Minibinder mutants against a Dipodascaceae rhodanese domain-containing protein

The target is a rhodanese domain-containing protein from Dipodascaceae.

Target sequence: MASPEIVNWIQSTPEPSVKPSEKDYLEPSAVAELIRRSPKDIAIIDLRKNDFVGGKIKGAFNIPAQSIYHSVDDLYDLFDKAEKKEIIVHCVSSRDRATRTWGWLTDYKNSKGSGPEIFILKGGFNAFKAADGTNDLIDN

Starting binder sequence: MKKWIREALKIFFSYLGISEKYLKEFSEEKLKSIFKVIFQKEFKKFSDEEKFKKFLKELKKKYK

Every structure and outcome here is a computed prediction, with nothing measured in a laboratory.

1. What does Phe12Tyr do in the first helix of the starting binder? Result: Predicted binding is weaker. Tyrosine still lies against target Phe61, as phenylalanine does, but binder Tyr15 loses its contact with that ring, and binder Leu16 lets go of target Leu78 and Phe79. The added hydroxyl may suit this nonpolar patch poorly and disturb the neighbouring packing. The starting design remains the parent.

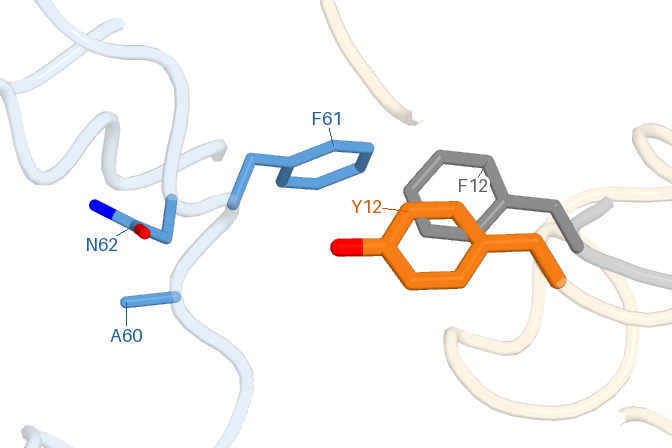
Phe12Tyr with the old binder laid onto the new pose, showing the old side chain in gray, the new one in orange, and target Ala60, Phe61 and Asn62 in blue. The close-ups each come from a single predicted structure, whose polar contacts are dashed; the description keeps to bonds found in a majority of the models.

2. How does the binder fare with Phe13Trp + Lys30Tyr, in its first and third helices? Result: The pair is predicted to diminish binding greatly. In the parent, Phe13 rests on target Leu78, and Lys30 forms salt bridges with target Asp74 and Asp77. The mutant cannot be placed reliably on the target. Tryptophan may be too bulky, and tyrosine lacks the positive charge that pairs with aspartate, but the two effects cannot be separated.

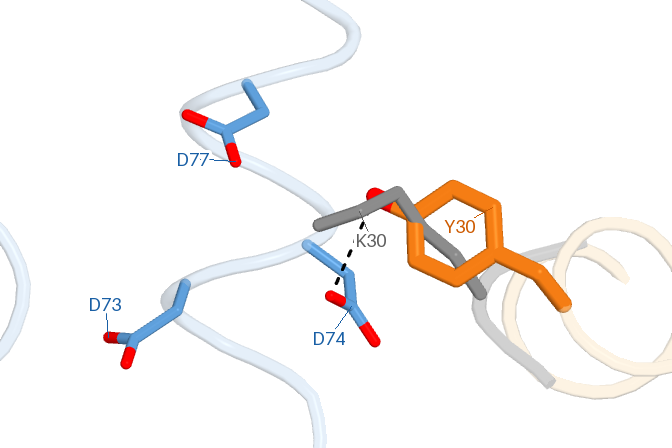
The Lys30Tyr change beside target Asp73, Asp74 and Asp77.

3. What follows from Ile38Gln in the binder's third helix? Result: Predicted binding is much weaker. The parent's isoleucine touches target Ile63, whereas the mutant has no dependable bound arrangement. A polar amide probably gives up its hydrogen bonds to water without finding replacements on this hydrophobic surface.

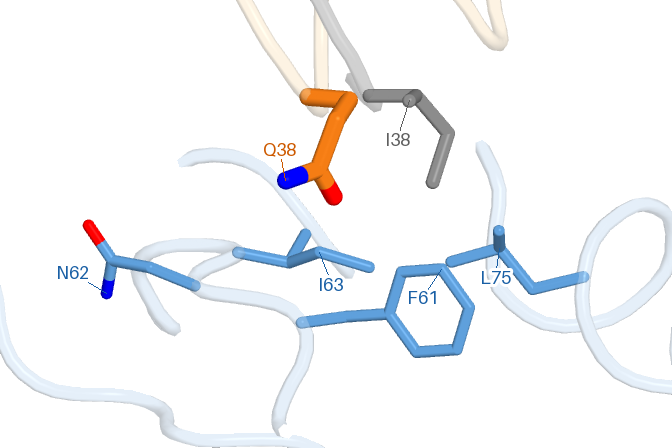
Ile38Gln with target Phe61, Asn62, Ile63 and Leu75.

4. What about Val37Lys, one position earlier in that helix? Result: This mutant is disfavored by the calculation. Binder Val37 sits among target Ile63, Ser71 and Leu75. With lysine, the modelled complex is too uncertain to assign contacts, though a long, charged side chain seems ill suited to such a close, largely nonpolar site.

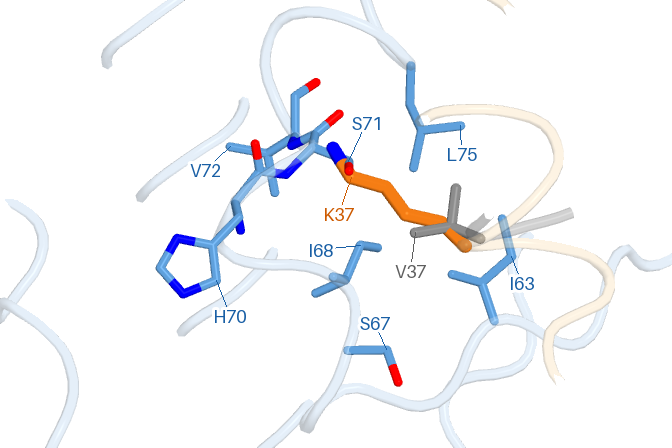
Val37Lys laid onto the parent's pose, among target residues including Ile63, Ser71 and Leu75.

5. Does Ser33His, also in the third helix, alter the prediction? Result: It is predicted to diminish binding. The binder's small serine makes hydrogen bonds to target Ser71 and Asp74, and no trustworthy placement emerges once it is replaced. Histidine can form hydrogen bonds too, but its ring probably cannot do so in the same space.

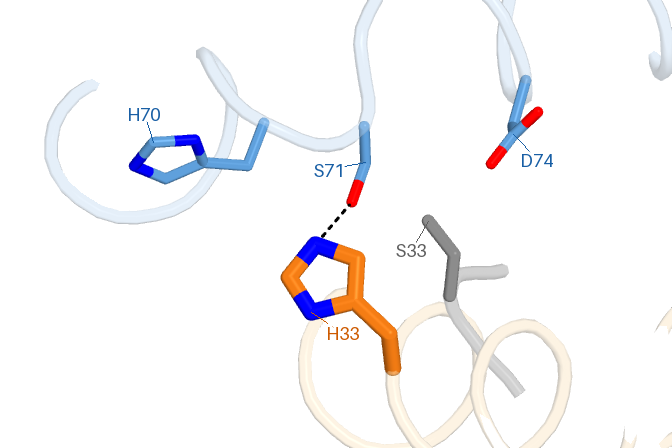
Ser33His next to target His70, Ser71 and Asp74.

6. How does the first helix respond to Phe12Asn? Result: The calculation strongly disfavors the change. The binder gives up the ring that meets target Phe61, and its position on the target becomes uncertain. Short, polar asparagine likely offers too little hydrophobic surface. Together with the tyrosine mutant, this suggests that polar groups are unwelcome here.

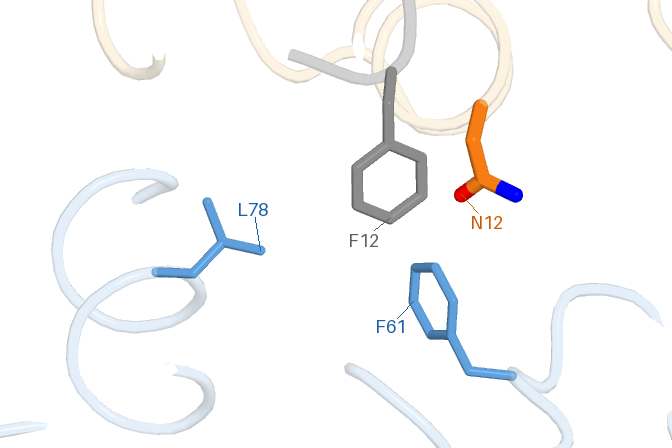
Phe12Asn near target Phe61 and Leu78.

7. What is the effect of Val37Ala in the third helix? Result: Predicted binding is stronger, and this mutant becomes the parent. Where valine reaches target Ile63, Ser71 and Leu75, alanine touches only Leu75. The salt bridge from binder Glu25 to target Lys81 also disappears, so the contacts alone do not explain the gain. Alanine favors helices more than valine does, and its smaller size may let this helix settle more comfortably.

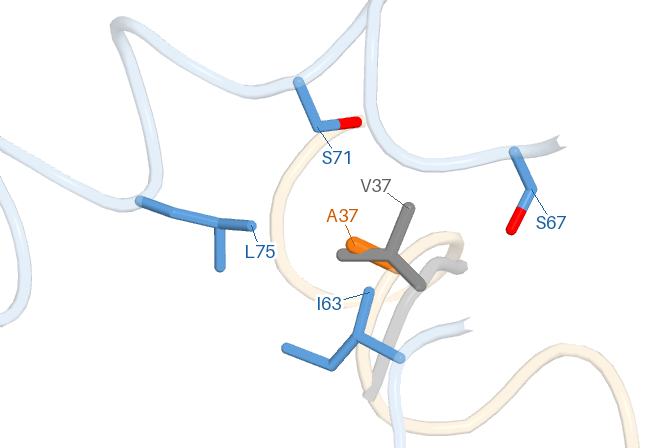
Val37Ala among target Ile63, Ser67, Ser71 and Leu75.

8. What happens when that same position undergoes Ala37Asp? Result: Predicted binding is far weaker, so alanine stays. Its methyl group lies against target Leu75, while the aspartate mutant yields no credible complex. Burying a charge beside leucine is probably costly, which would account for both lysine and aspartate faring poorly.

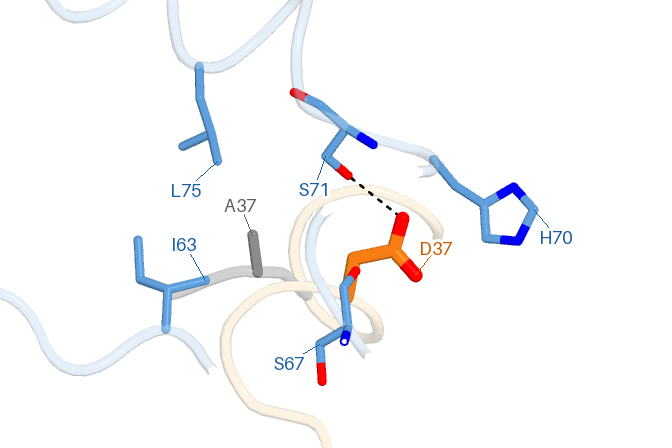
Ala37Asp with target Ile63, Ser67, His70, Ser71 and Leu75.

9. What comes of Phe13Ile + Ile18Met, in the first helix and the loop after it? Result: The combination is heavily disfavored by the calculation. Binder residue 13 still meets target Leu78, and binder residue 18 still meets target Leu78, Lys81 and Ala82. Binder Leu16 even gains packing against target Phe61 and a backbone hydrogen bond to target Lys84, while binder Glu25 recovers its salt bridge. These contacts do not account for the drop, and neither change can be blamed alone.

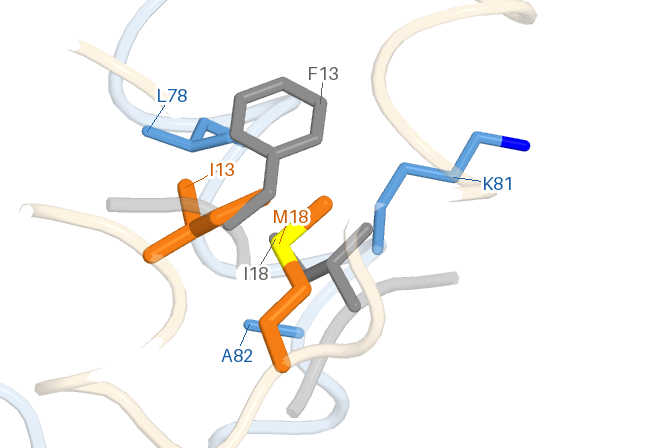
Phe13Ile + Ile18Met beside target Leu78, Lys81 and Ala82.

10. Where does Phe12Leu, in the first helix, leave the binder? Result: The change is predicted to boost binding, and it joins Val37Ala in the parent. Leucine keeps the contact with target Phe61, which binder Ile38 now also reaches, although binder Ile18 parts from target Leu78. Position 12 appears to need hydrophobic character more than an aromatic ring, and the smaller leucine may leave room for the third helix to share the target's phenylalanine.

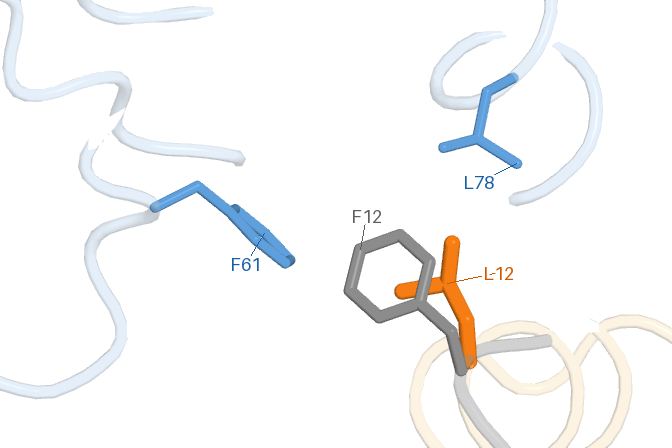
Phe12Leu with target Phe61 and Leu78.

11. How does Gln40Pro play out in the third helix? Result: Predicted binding is about the same, and the parent is kept. Neither residue holds a consistent contact with the target. Binder Ile18 regains target Leu78, while binder Tyr15 and Tyr63 lose target Phe61 and binder Leu16 loses target Phe79. Proline often disrupts helices, but this position seems to tolerate it.

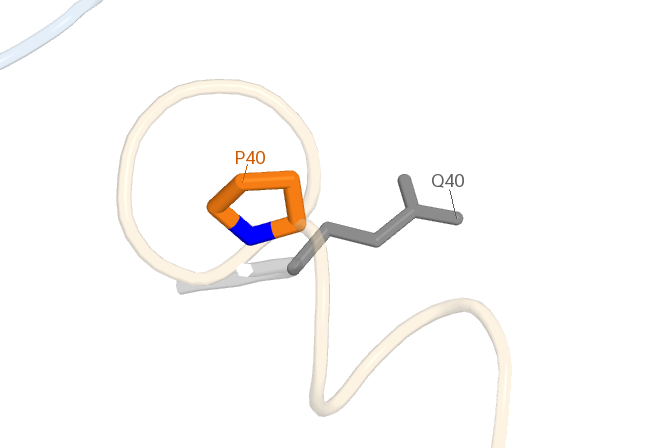
Gln40Pro, with no target residue near enough to be drawn.

12. What does Lys30Arg do earlier in the third helix? Result: The calculation has no clear preference, so lysine stays. Arginine preserves the salt bridges to target Asp74 and Asp77, extends its packing from the first of these to the second, and adds a hydrogen bond to the backbone of target Asp73. The shared positive charge may be what matters, since the extra contacts bring no evident benefit.

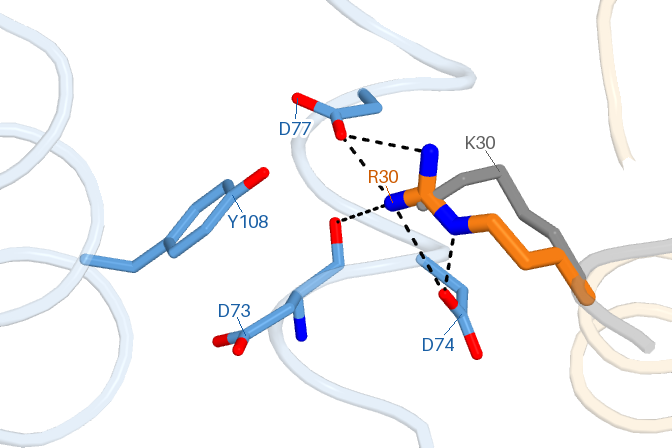
Lys30Arg near target Asp73, Asp74, Asp77 and Tyr108.

13. How does Tyr15Met, in the first helix, compare with the parent? Result: Predicted binding is essentially unchanged, and the change is not carried forward. Tyrosine leans on target Phe61, whereas methionine finds no lasting partner. That contact looks dispensable, perhaps because other binder side chains already cover the ring.

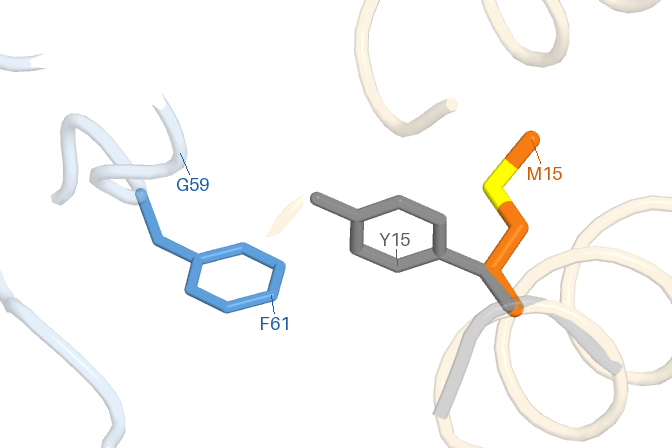
Tyr15Met beside target Gly59 and Phe61.

14. What is the outcome of Ile38Met in the third helix? Result: The mutant and parent are about level in predicted binding, so isoleucine remains. Methionine retains the contacts with target Phe61 and Leu75 and adds target Ile63, but binder Leu12 slips away from target Phe61. The gain and loss may offset each other. Set beside the glutamine mutant, this suggests that being nonpolar matters more here than exact shape.

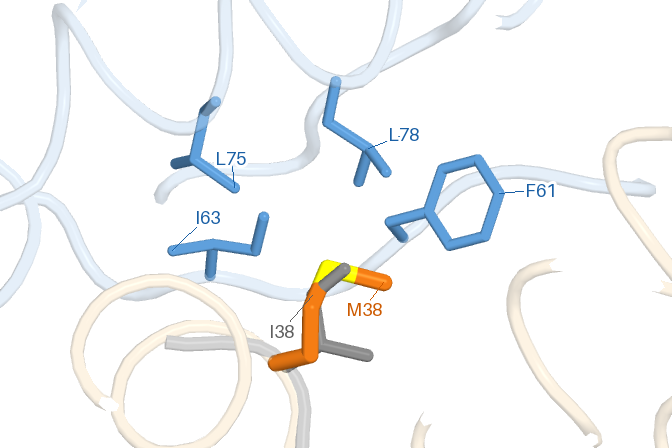
Ile38Met among target Phe61, Ile63, Leu75 and Leu78.

15. What about Phe26Leu, in the loop before the third helix? Result: It is predicted to leave binding much as it is, and the parent stands. Phenylalanine touches target Asp77, Leu78 and Lys81, while leucine makes no persistent contact. Binder Lys30 loses its salt bridge to target Asp77, and binder Tyr15 leaves target Phe61. Meanwhile, binder Leu16 trades target Phe79 for Ala82 and binder Ile18 picks up target Leu78, a repacking that may compensate.

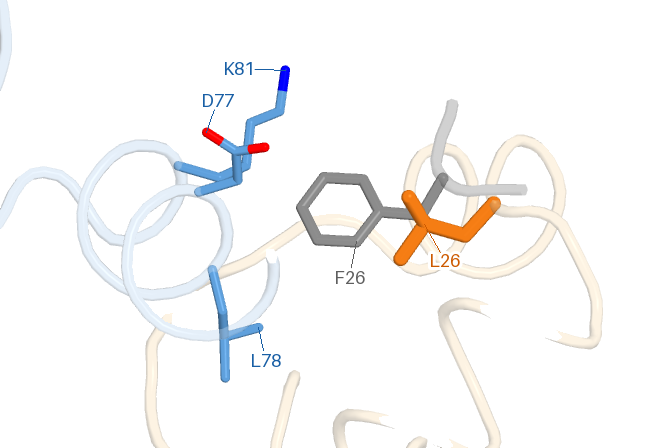
Phe26Leu next to target Asp77, Leu78 and Lys81.

16. How does the binder fare with Met1Asn + Ile18Val, at its amino terminus and in the loop after the first helix? Result: The pair is favored by the calculation, and both changes are kept. Binder residue 1 has no regular target contact in either form, and valine meets target Lys81 and Ala82 just as isoleucine does. Binder Tyr15, Leu16 and Phe26 lose their respective contacts with target Phe61, Phe79 and Leu78. The contacts leave the improvement unexplained, and neither change can take sole credit.

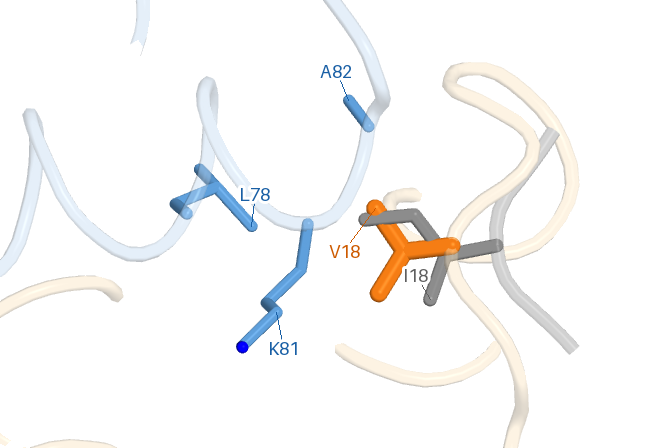
The Ile18Val change with target Leu78, Lys81 and Ala82.

The best design overall carries Met1Asn + Phe12Leu + Ile18Val + Val37Ala. Its predicted binding is much stronger than that of the starting binder, and its interface is modelled with confidence.

Final binder sequence: NKKWIREALKILFSYLGVSEKYLKEFSEEKLKSIFKAIFQKEFKKFSDEEKFKKFLKELKKKYK

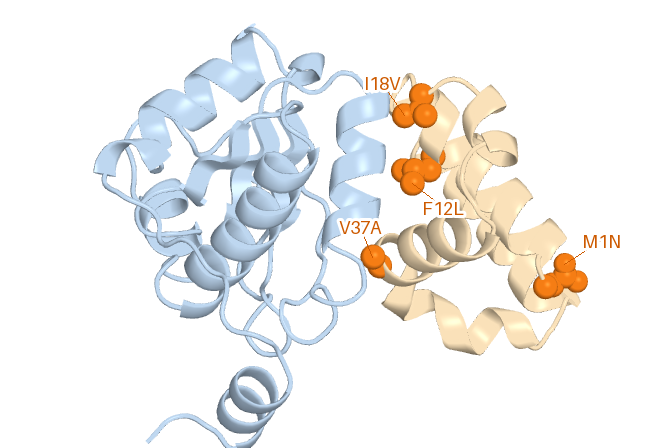
The whole final complex, with the target in pale blue, the binder in pale orange and the side chains that differ from the start as orange spheres.

What does this target want from a binder? The predictions favor nonpolar side chains over target Phe61, Leu75 and Leu78, supplied by binder Leu12, Phe13, Leu16, Ile34, Ala37 and Ile38. Among the residues tried, they prefer leucine at binder position 12 and small alanine at 37, and accept either isoleucine or methionine at 38. Binder Val18, Tyr22 and Phe26 extend the packing around target Lys81, although leucine is tolerated at 26.

Beside this patch, the predictions are consistent with a positive charge at binder position 30, either lysine or arginine, facing target Asp74 and Asp77. They favor serine over histidine at binder position 33, where it hydrogen bonds to target Ser71 and Asp74. In the final model, binder Gln40 also meets target Pro64 and Ser67, though its contribution there is untested.

The calculations argue against polar groups at binder positions 12 and 38 and either charge at 37. They also disfavor both pairs that replace binder Phe13, making it prudent to keep, although it is never changed alone. Across these mutants, matching side-chain size and polarity to the target surface is a better guide to predicted binding than adding contacts.